# Side-chain swaps in a minibinder for a DVU3141 family protein

The target is a DVU3141 family protein from Desulfovibrionaceae.

Target sequence: MLFNDQVAALPEGSTQYFAESPFGPATIEAGALYLSGLGNECRSARVTQGTMSHRFALCKDEKGAWRFIPSVFESVSR

Starting binder sequence: SPQERAEARLQEEIIAAMQKAIREGKSAGGKLAILKIFREKAQALGSPTNLSLVDILEKNADDDAGMKEILEFNLQEFKERQ

Modelled complex:
Amino acid sequence: MLFNDQVAALPEGSTQYFAESPFGPATIEAGALYLSGLGNECRSARVTQGTMSHRFALCKDEKGAWRFIPSVFESVSR
Amino acid sequence: SPQERAEARLQEEIIAAMQKAIREGKSAGGKLAILKIFREKAQALGSPTNLSLVDILEKNADDDAGMKEILEFNLQEFKERQ
């Protein structure tokens, strides 16, 4: 929960290192705020660990809490 | 490659089937039964990406709102990668 809230509060395009994240030590780049096809407020993000990166999203649920939305895709170094 | 195309087709099939299952109001048990079939297909194909997708969807089998967001986000990721 704290991680989701912290990432959701970051300015678009900013990055922050998290020593403790769902991925372990990682750098998170906050992406754009968008409205999902379900009508929920979402925020895209990118996690980088060494040469690997991948995206995830945070979407608000009905109680206004940020839900973690994982991707199954990985990227090698941008 | 033929393997990459087969994996892509399976991924589309999983996403579409689970979106349909949600629209039809299937129970968590019904969704898990569908995912068991897809796990076998992903294993037979040797597709780690599709096995991961099945894993994530199984963890959300009783949470339609979460499953919908996961399916939509991963569908968009799929389309962007072609």
């Amino acid at each position: 929960m704290l991680f989701n809230d912290q990432v959701a509060a970051l300015p678009e395009g900013s990055t922050q290192y998290f020593a403790e994240s769902p991925f372990g030590p990682a750098t998170i780049e906050a992406g754009a705020l968008y409205l999902s096809g379900l009508g929920n407020e979402c925020r895209s993000a990118r996690v980088t660990q060494g040469t690997m990166s991948h995206r995830f999203a945070l979407c608000k649920d009905e109680k206004g809490a940020w839900r973690f939305i994982p991707s199954v895709f990985e990227s090698v170094s941008r | 490659s033929p393997q990459e195309r087969a994996e892509a087709r399976l991924q589309e099939e999983i996403i579409a089937a689970m979106q349909k299952a949600i629209r039809e109001g299937k129970s968590a048990g019904g969704k898990l039964a569908i995912l068991k079939i897809f796990r076998e297909k992903a294993q037979a194909l040797g597709s780690p990406t599709n096995l991961s997708l099945v894993d994530i969807l199984e963890k959300n089998a009783d949470d339609d709102a979460g499953m919908k967001e996961i399916l939509e986000f991963n569908l968009q990721e799929f389309k962007e990668r072609q």

All structures and changes in binding described here are computed predictions, not measurements.

## Leu53 to Ile, Phe73 to Leu, Arg81 to His

The starting binder is the first baseline. Its Leu53 touches target Val72, its Phe73 lies across target Arg55, Phe56, Ala57, Ile69, Pro70 and Ser71, and its Arg81 meets target Phe73 and hydrogen-bonds to Ser75 and the Glu74 backbone. What happens when they become Ile, Leu and His, respectively?

Result: The candidate is less likely to bind, by the model. Ile53 keeps its contact, but Leu73 loses target Arg55, Ala57 and Pro70, and His81 loses the hydrogen bonds. The shorter reach of both may be responsible.

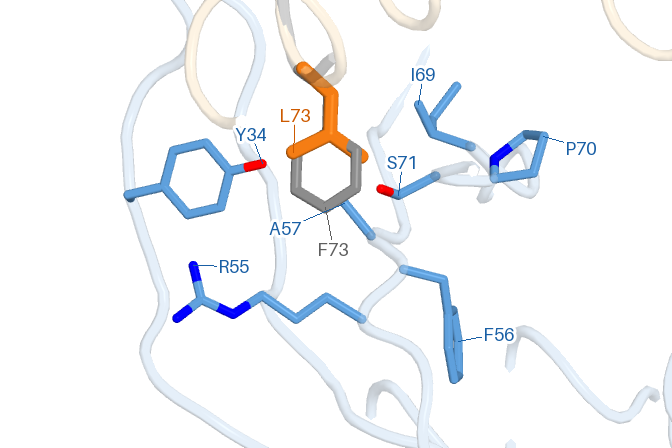
Binder Phe73 to Leu near target Arg55, Phe56, Ala57 and Ile69, with the old side chain gray, the new one orange and target residues blue. Here and below, any dashes link polar atoms that lie close in one sampled model; only those that persist from model to model count as bonds in the text.

## Asp63 to Glu, Phe78 to Leu

In a binder loop, Asp63 forms a salt bridge with target Arg67, while Phe78 in helix 4 rests against target Phe73. How do Glu63 and Leu78 compare?

Result: By the model, this candidate is more likely to bind, and it becomes the baseline. Both contacts persist, so they do not explain the gain, though the longer Glu may reach the arginine more comfortably.

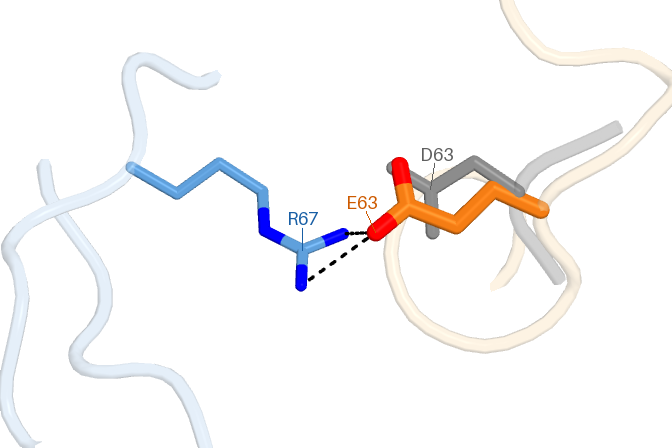
Binder Asp63 to Glu beside target Arg67.

## Gln11 to Lys, Lys68 to Glu

Binder Gln11 in helix 1 touches target Phe73, and Lys68 in helix 4 touches target Leu38. What comes of Lys at 11 and Glu at 68?

Result: The model rates binding more likely, so both swaps are carried forward. The new residues keep the same partners, and binder Thr49 loses target Val72. These contacts offer no clear reason for the improvement.

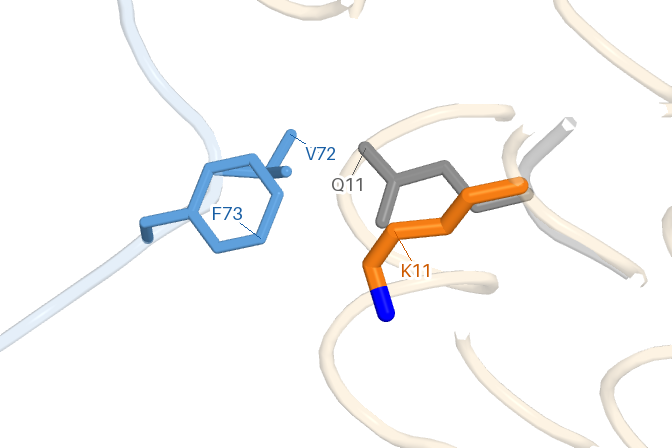
Binder Gln11 to Lys beside target Val72 and Phe73.

## Lys11 to Arg, Glu69 to Asp

Binder Lys11 touches target Phe73. Glu69, in helix 4, hydrogen-bonds to target Ser36 and Asn40 and sits against Leu38, Cys59 and Ile69. What if they become Arg and Asp, keeping their charges?

Result: Binding is far less likely, by the model. Arg11 holds its contact, but Asp69 loses target Asn40 and Leu38, and binder Ile70 leaves target Pro70. The shorter acid may fit poorly in this setting, although Arg11 could equally be the cause.

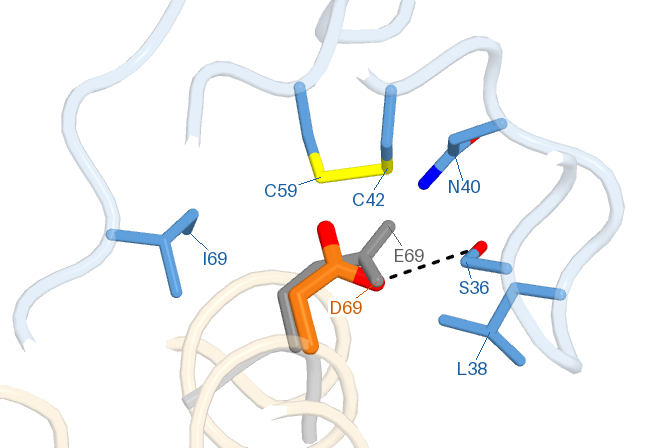
Binder Glu69 to Asp among target Ser36, Leu38, Asn40, Cys59 and Ile69.

## Glu63 to Ile, Glu69 to Met

Binder Glu63 pairs with target Arg67, and Glu69 hydrogen-bonds to target Ser36 and Asn40. How do hydrophobic Ile63 and Met69 fare?

Result: This candidate is far less likely to bind, by the model. Ile63 only grazes the arginine, and Met69 lies against target Cys59, Asp61 and Ile69 without the hydrogen bonds. Leaving those polar target groups unpartnered probably costs more than nonpolar contact repays.

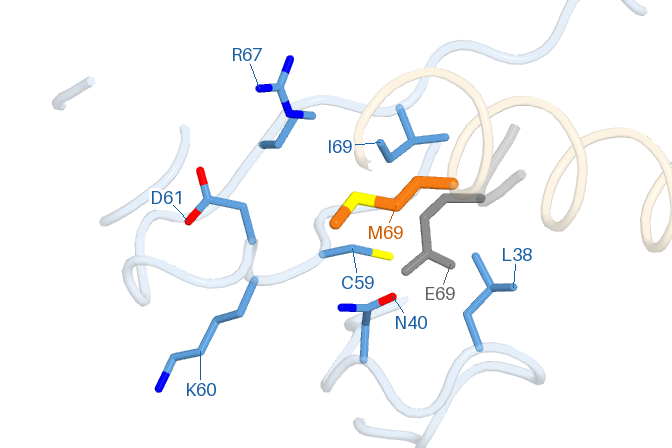
Binder Glu69 to Met near target Asn40, Cys59, Asp61 and Ile69.

## Glu63 to Asp, Glu72 to Ala, Arg81 to Gln

Binder Glu63 bridges to target Arg67, Glu72 touches target Ser36 and hydrogen-bonds to the Gly37 backbone, and Arg81 rests on target Phe73. What follows from shortening them to Asp, Ala and Gln?

Result: The model finds the candidate less likely to bind. Asp63 and Gln81 retain their partners, while Ala72 has no lasting target contact. The lost backbone hydrogen bond is a plausible cost, but it is not tested alone.

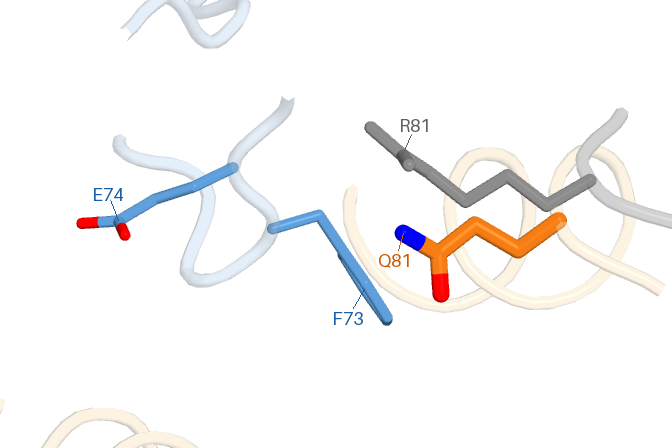
Binder Arg81 to Gln beside target Phe73 and Glu74.

## Gly66 to Trp, Glu69 to Asp, Asn74 to Tyr

In binder helix 4, Gly66 skims target Arg67, Glu69 bonds to target Ser36 and Asn40 while touching Leu38, Cys59 and Ile69, and Asn74 hydrogen-bonds to the target backbone at Pro70 and Val72. What do Trp66, Asp69 and Tyr74 do together?

Result: By the model, the candidate is far more likely to bind, and it is the new baseline. Trp66 spreads over target Cys59, Arg67, Phe68 and Ile69. Tyr74 keeps the Pro70 bond and lies against target Ile69, Val72 and Phe73. Asp69 makes only the hydrogen bonds to Ser36 and Asn40.

The rings probably bury hydrophobic surface that Gly and Asn cannot. Trp66 also covers target Cys59 and Ile69, which Glu69 used to touch, perhaps explaining why Asp is acceptable here. No single swap can be credited.

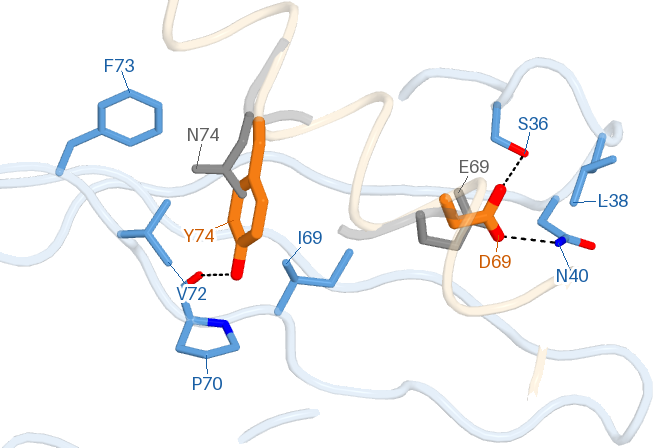
Binder Glu69 to Asp and Asn74 to Tyr, with target Ser36, Asn40, Ile69, Pro70, Val72 and Phe73.

## Ile56 to Asn, Glu72 to Ala, Glu77 to Thr

Binder Ile56 in helix 3 rests on target Pro70, and Glu72 bonds to the target Gly37 backbone. Glu77 in helix 4 forms a salt bridge with target Arg55 and touches Phe73. What is the effect of Asn56, Ala72 and Thr77?

Result: The model makes binding far less likely. Asn56 hardly reaches the proline, Ala72 has no stable partner, and Thr77 keeps only target Phe73. Losses of packing, hydrogen bonding and charge pairing probably add up.

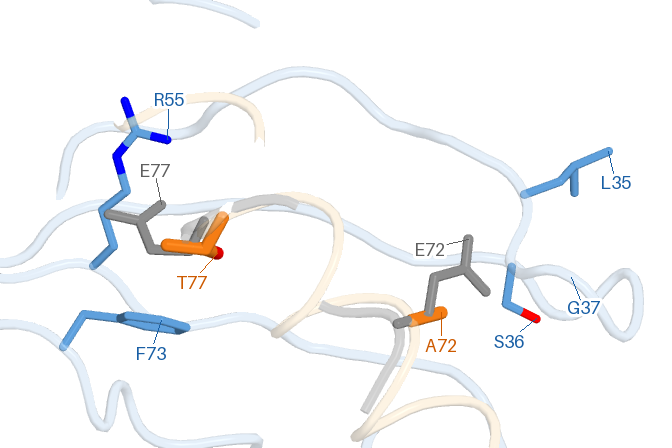
Binder Glu77 to Thr and Glu72 to Ala, with target Ser36, Gly37, Arg55 and Phe73.

## Glu68 to Gln, Glu80 to Asp

Binder Glu68 touches target Leu38, and Glu80, late in helix 4, pairs with target Arg55. What changes with Gln68 and Asp80?

Result: The candidate is about as likely to bind, by the model, and the baseline stays. Both interactions survive, suggesting that position 68 needs no charge and either acid serves at 80.

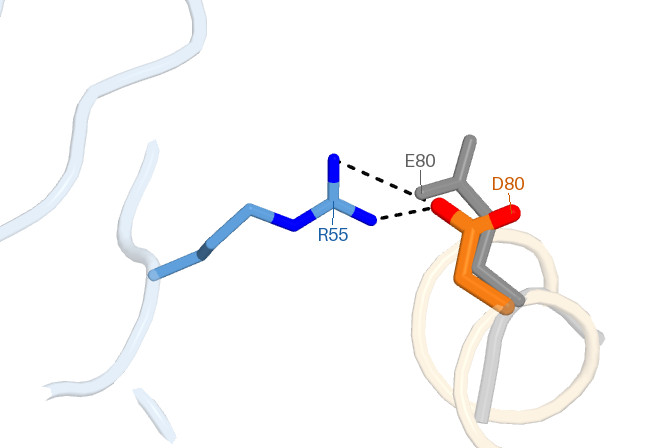
Binder Glu80 to Asp beside target Arg55.

## Ala65 to Ser, Gln76 to Asp

In binder helix 4, Ala65 brushes target Leu38 and Gln76 brushes target Tyr34. What do Ser65 and Asp76 bring?

Result: The modelled likelihood of binding is essentially unchanged, and neither swap is kept. Ser65 stays peripheral, Asp76 gains a salt bridge with target Arg55, and binder Trp66 loses target Phe68. Another acid may add little when binder Glu77 and Glu80 already pair with that arginine.

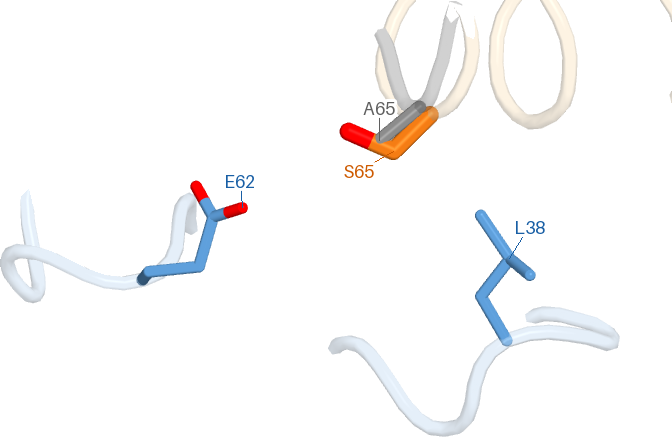
Binder Ala65 to Ser near target Leu38 and Glu62.

## Lys11 to Arg, Glu77 to Leu

Binder Lys11 now touches target Val72 and Phe73, while Glu77 lies against target Phe73 and bridges to Arg55. How does the binder respond to Arg11 and Leu77?

Result: It is far less likely to bind, by the model. Leu77 keeps the packing but cannot form the salt bridge. Arg11 loses target Val72, binder Thr49 loses target Val72 and Phe73, and binder Arg81 loses target Phe73. Bulkier Arg11 may disturb the fit around this target loop, compounding the lost charge pair.

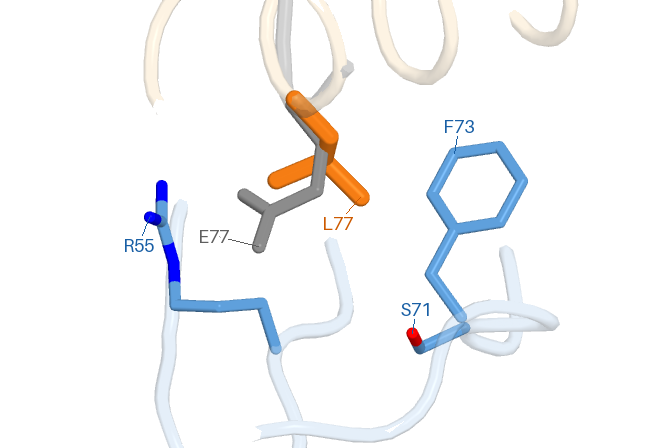
Binder Glu77 to Leu near target Arg55, Ser71 and Phe73.

## Glu77 to Leu, Arg81 to Tyr

Binder Glu77 pairs with target Arg55, and Arg81 touches target Phe73 and bonds to the Glu74 backbone. What if Leu77 comes with Tyr81?

Result: By the model, binding is less likely. Both new residues touch target Phe73, but the salt bridge and backbone bond vanish, and binder Tyr74 loses that ring. Packing alone seems a poor substitute for these polar links.

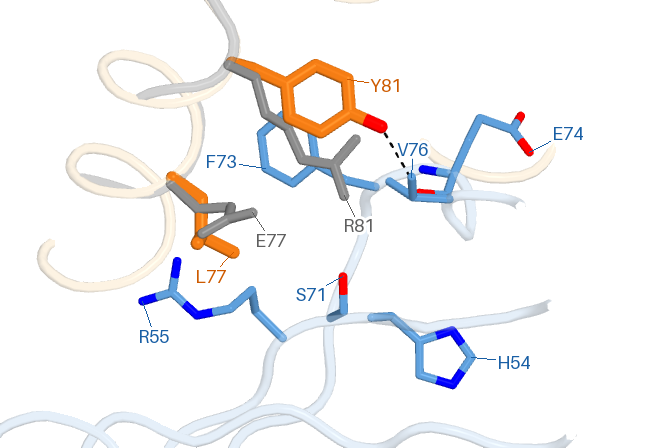
Binder Arg81 to Tyr and Glu77 to Leu, with target Arg55, Phe73 and Glu74.

## Thr49 to Ile, Arg81 to Gln

Binder Thr49 in helix 3 sits against target Val72, Phe73 and Glu74, and Arg81 bonds to the backbone of that Glu74. Where do Ile49 and Gln81 lead?

Result: The model judges this candidate far less likely to bind. Ile49 makes no consistent target contact, Gln81 touches target Phe73 without the backbone bond, and binder Lys11 comes off target Val72 and Phe73. The larger Ile may keep this loop from settling against the binder.

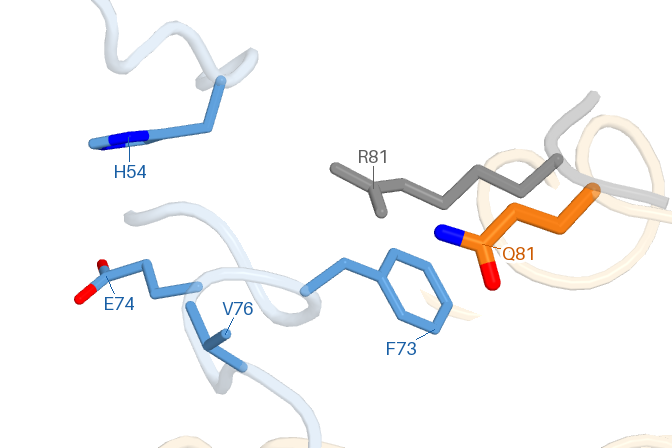
Binder Arg81 to Gln near target His54, Phe73, Glu74 and Val76.

## Asp69 to Glu, Phe73 to His, Tyr74 to Asn

Binder Asp69 bonds to target Ser36 and Asn40, Phe73 covers target Arg55, Phe56, Ala57 and Ile69, and Tyr74 meets target Ile69, Val72 and Phe73. What happens with Glu69, His73 and Asn74?

Result: Binding becomes far less likely, by the model. Glu69 keeps the hydrogen bonds, but His73 loses target Arg55 and Ala57, and Asn74 offers only bonds to the target backbone. Trp66 is still present, so it does not suffice in this combination. Reduced hydrophobic cover is a likely reason.

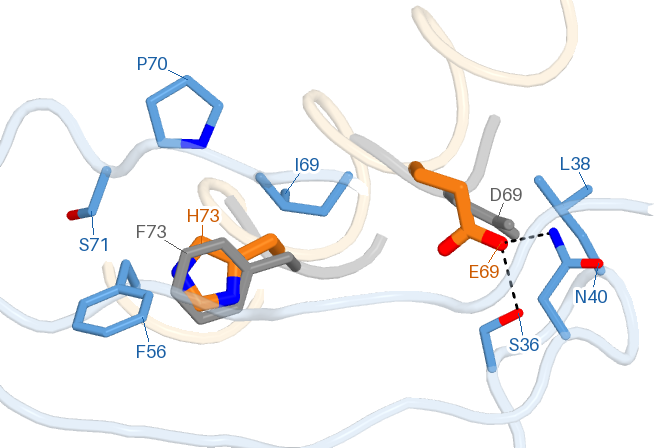
Binder Phe73 to His and Asp69 to Glu, with target Ser36, Asn40, Phe56 and Ile69.

## Leu53 to Ile, Glu63 to Lys

Binder Leu53 in helix 3 touches target Val72, and Glu63 pairs with target Arg67. How do Ile53 and Lys63 perform?

Result: By the model, they leave the candidate far less likely to bind. Ile53 keeps its partner, while Lys63 scarcely meets the arginine. Replacing attraction with like charges probably hurts, though Ile53 may contribute.

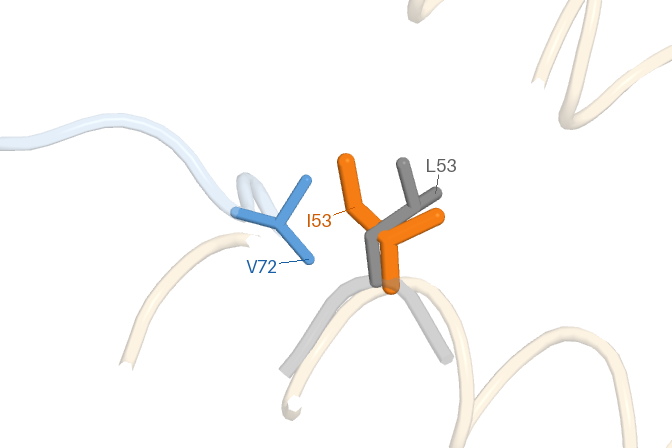
Binder Leu53 to Ile beside target Val72.

## Lys11 to Ile, Tyr74 to Lys

Binder Lys11 touches target Val72 and Phe73, and Tyr74 lies against both of these and target Ile69. What results from Ile11 and Lys74?

Result: The candidate is far less likely to bind, by the model. Ile11 loses target Val72. Lys74 retains the bond to the target Pro70 backbone but loses Ile69 and Phe73, and binder Glu77 parts from target Arg55. A slender, charged chain seems to fill this hydrophobic spot less well than a ring.

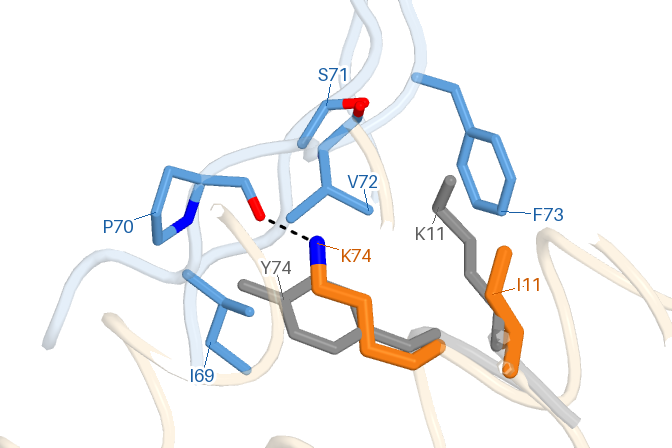
Binder Tyr74 to Lys and Lys11 to Ile, with target Ile69, Pro70, Val72 and Phe73.

## Asn60 to Met, Ile70 to Pro, Leu78 to Lys

Binder Asn60 in helix 3 grazes target Arg67, while Ile70 and Leu78 in helix 4 touch target Ile69 and Phe73, respectively. What about Met60, Pro70 and Lys78?

Result: The model rates binding far less likely. It finds no reliable placement for the binder, so contacts cannot be read. Proline lacks the backbone hydrogen a helix needs and may distort helix 4, while Lys78 puts a charge at a hydrophobic contact.

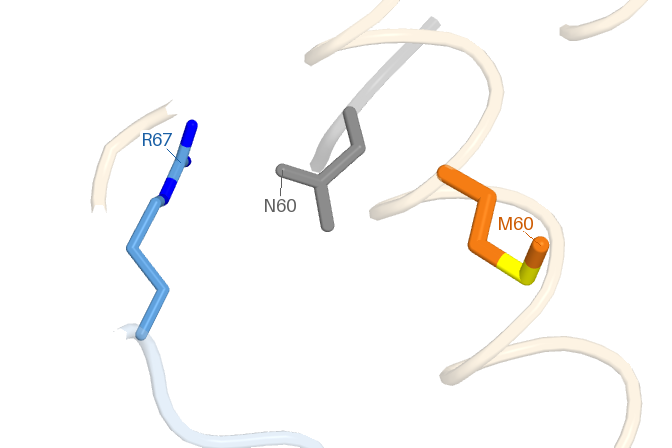
Binder Asn60 to Met near target Arg67, with the candidate laid onto the baseline's pose.

## Lys11 to Leu, Phe73 to Leu, Arg81 to Lys

Binder Lys11 touches target Val72 and Phe73, binder Phe73 covers target Arg55, Phe56, Ala57 and Ile69, and Arg81 bonds to the target Glu74 backbone. What comes of Leu11, Leu73 and Lys81?

Result: This candidate is far less likely to bind, by the model, and its position on the target is too uncertain to assign contacts. Losing the phenyl ring at binder position 73 is a plausible cause, though that swap is never made alone.

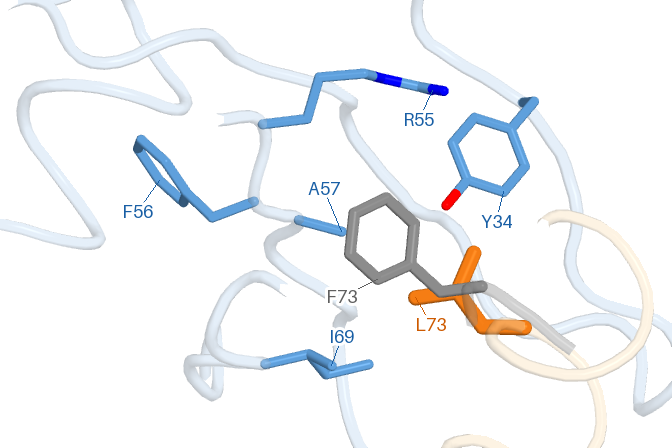
Binder Phe73 to Leu near target Tyr34, Arg55, Phe56, Ala57 and Ile69.

## What this target wants from a binder

The best design carries Gln11 to Lys, Asp63 to Glu, Gly66 to Trp, Lys68 to Glu, Glu69 to Asp, Asn74 to Tyr and Phe78 to Leu. By the model, it is far more likely to bind than the starting binder, and its interface is confidently predicted.

Final binder sequence: SPQERAEARLKEEIIAAMQKAIREGKSAGGKLAILKIFREKAQALGSPTNLSLVDILEKNADEDAWMEDILEFYLQELKERQ

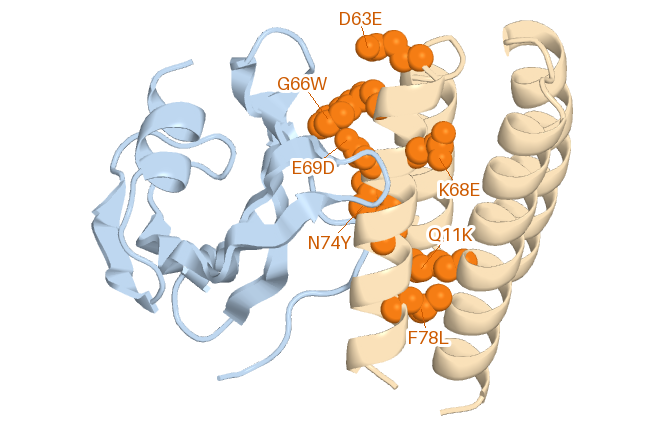
The final complex, with the target pale blue, the binder pale orange and side chains that differ from the start as orange spheres.

The predictions favor an aromatic center on binder helix 4, with Trp66, Phe73 and Tyr74 surrounding target Ile69 and covering nearby strands and loop. Around it they favor acids: binder Glu63 for target Arg67, Asp69 for target Ser36 and Asn40, Glu72 for the target Gly37 backbone, and Glu77 with either acid at 80 for target Arg55.

Along the target loop from Pro70 to Glu74, they favor hydrophobic binder Leu53, Ile56 and Leu78, compact Thr49, and long, basic Lys11 and Arg81. Binder positions 65, 68 and 76 appear more tolerant.

Since every candidate combines swaps, these preferences remain inferences. The predictions weigh against replacing the binder's central rings, removing or reversing its charges at 63 and 77, enlarging Thr49, exchanging Lys11 or Arg81, and putting proline within helix 4.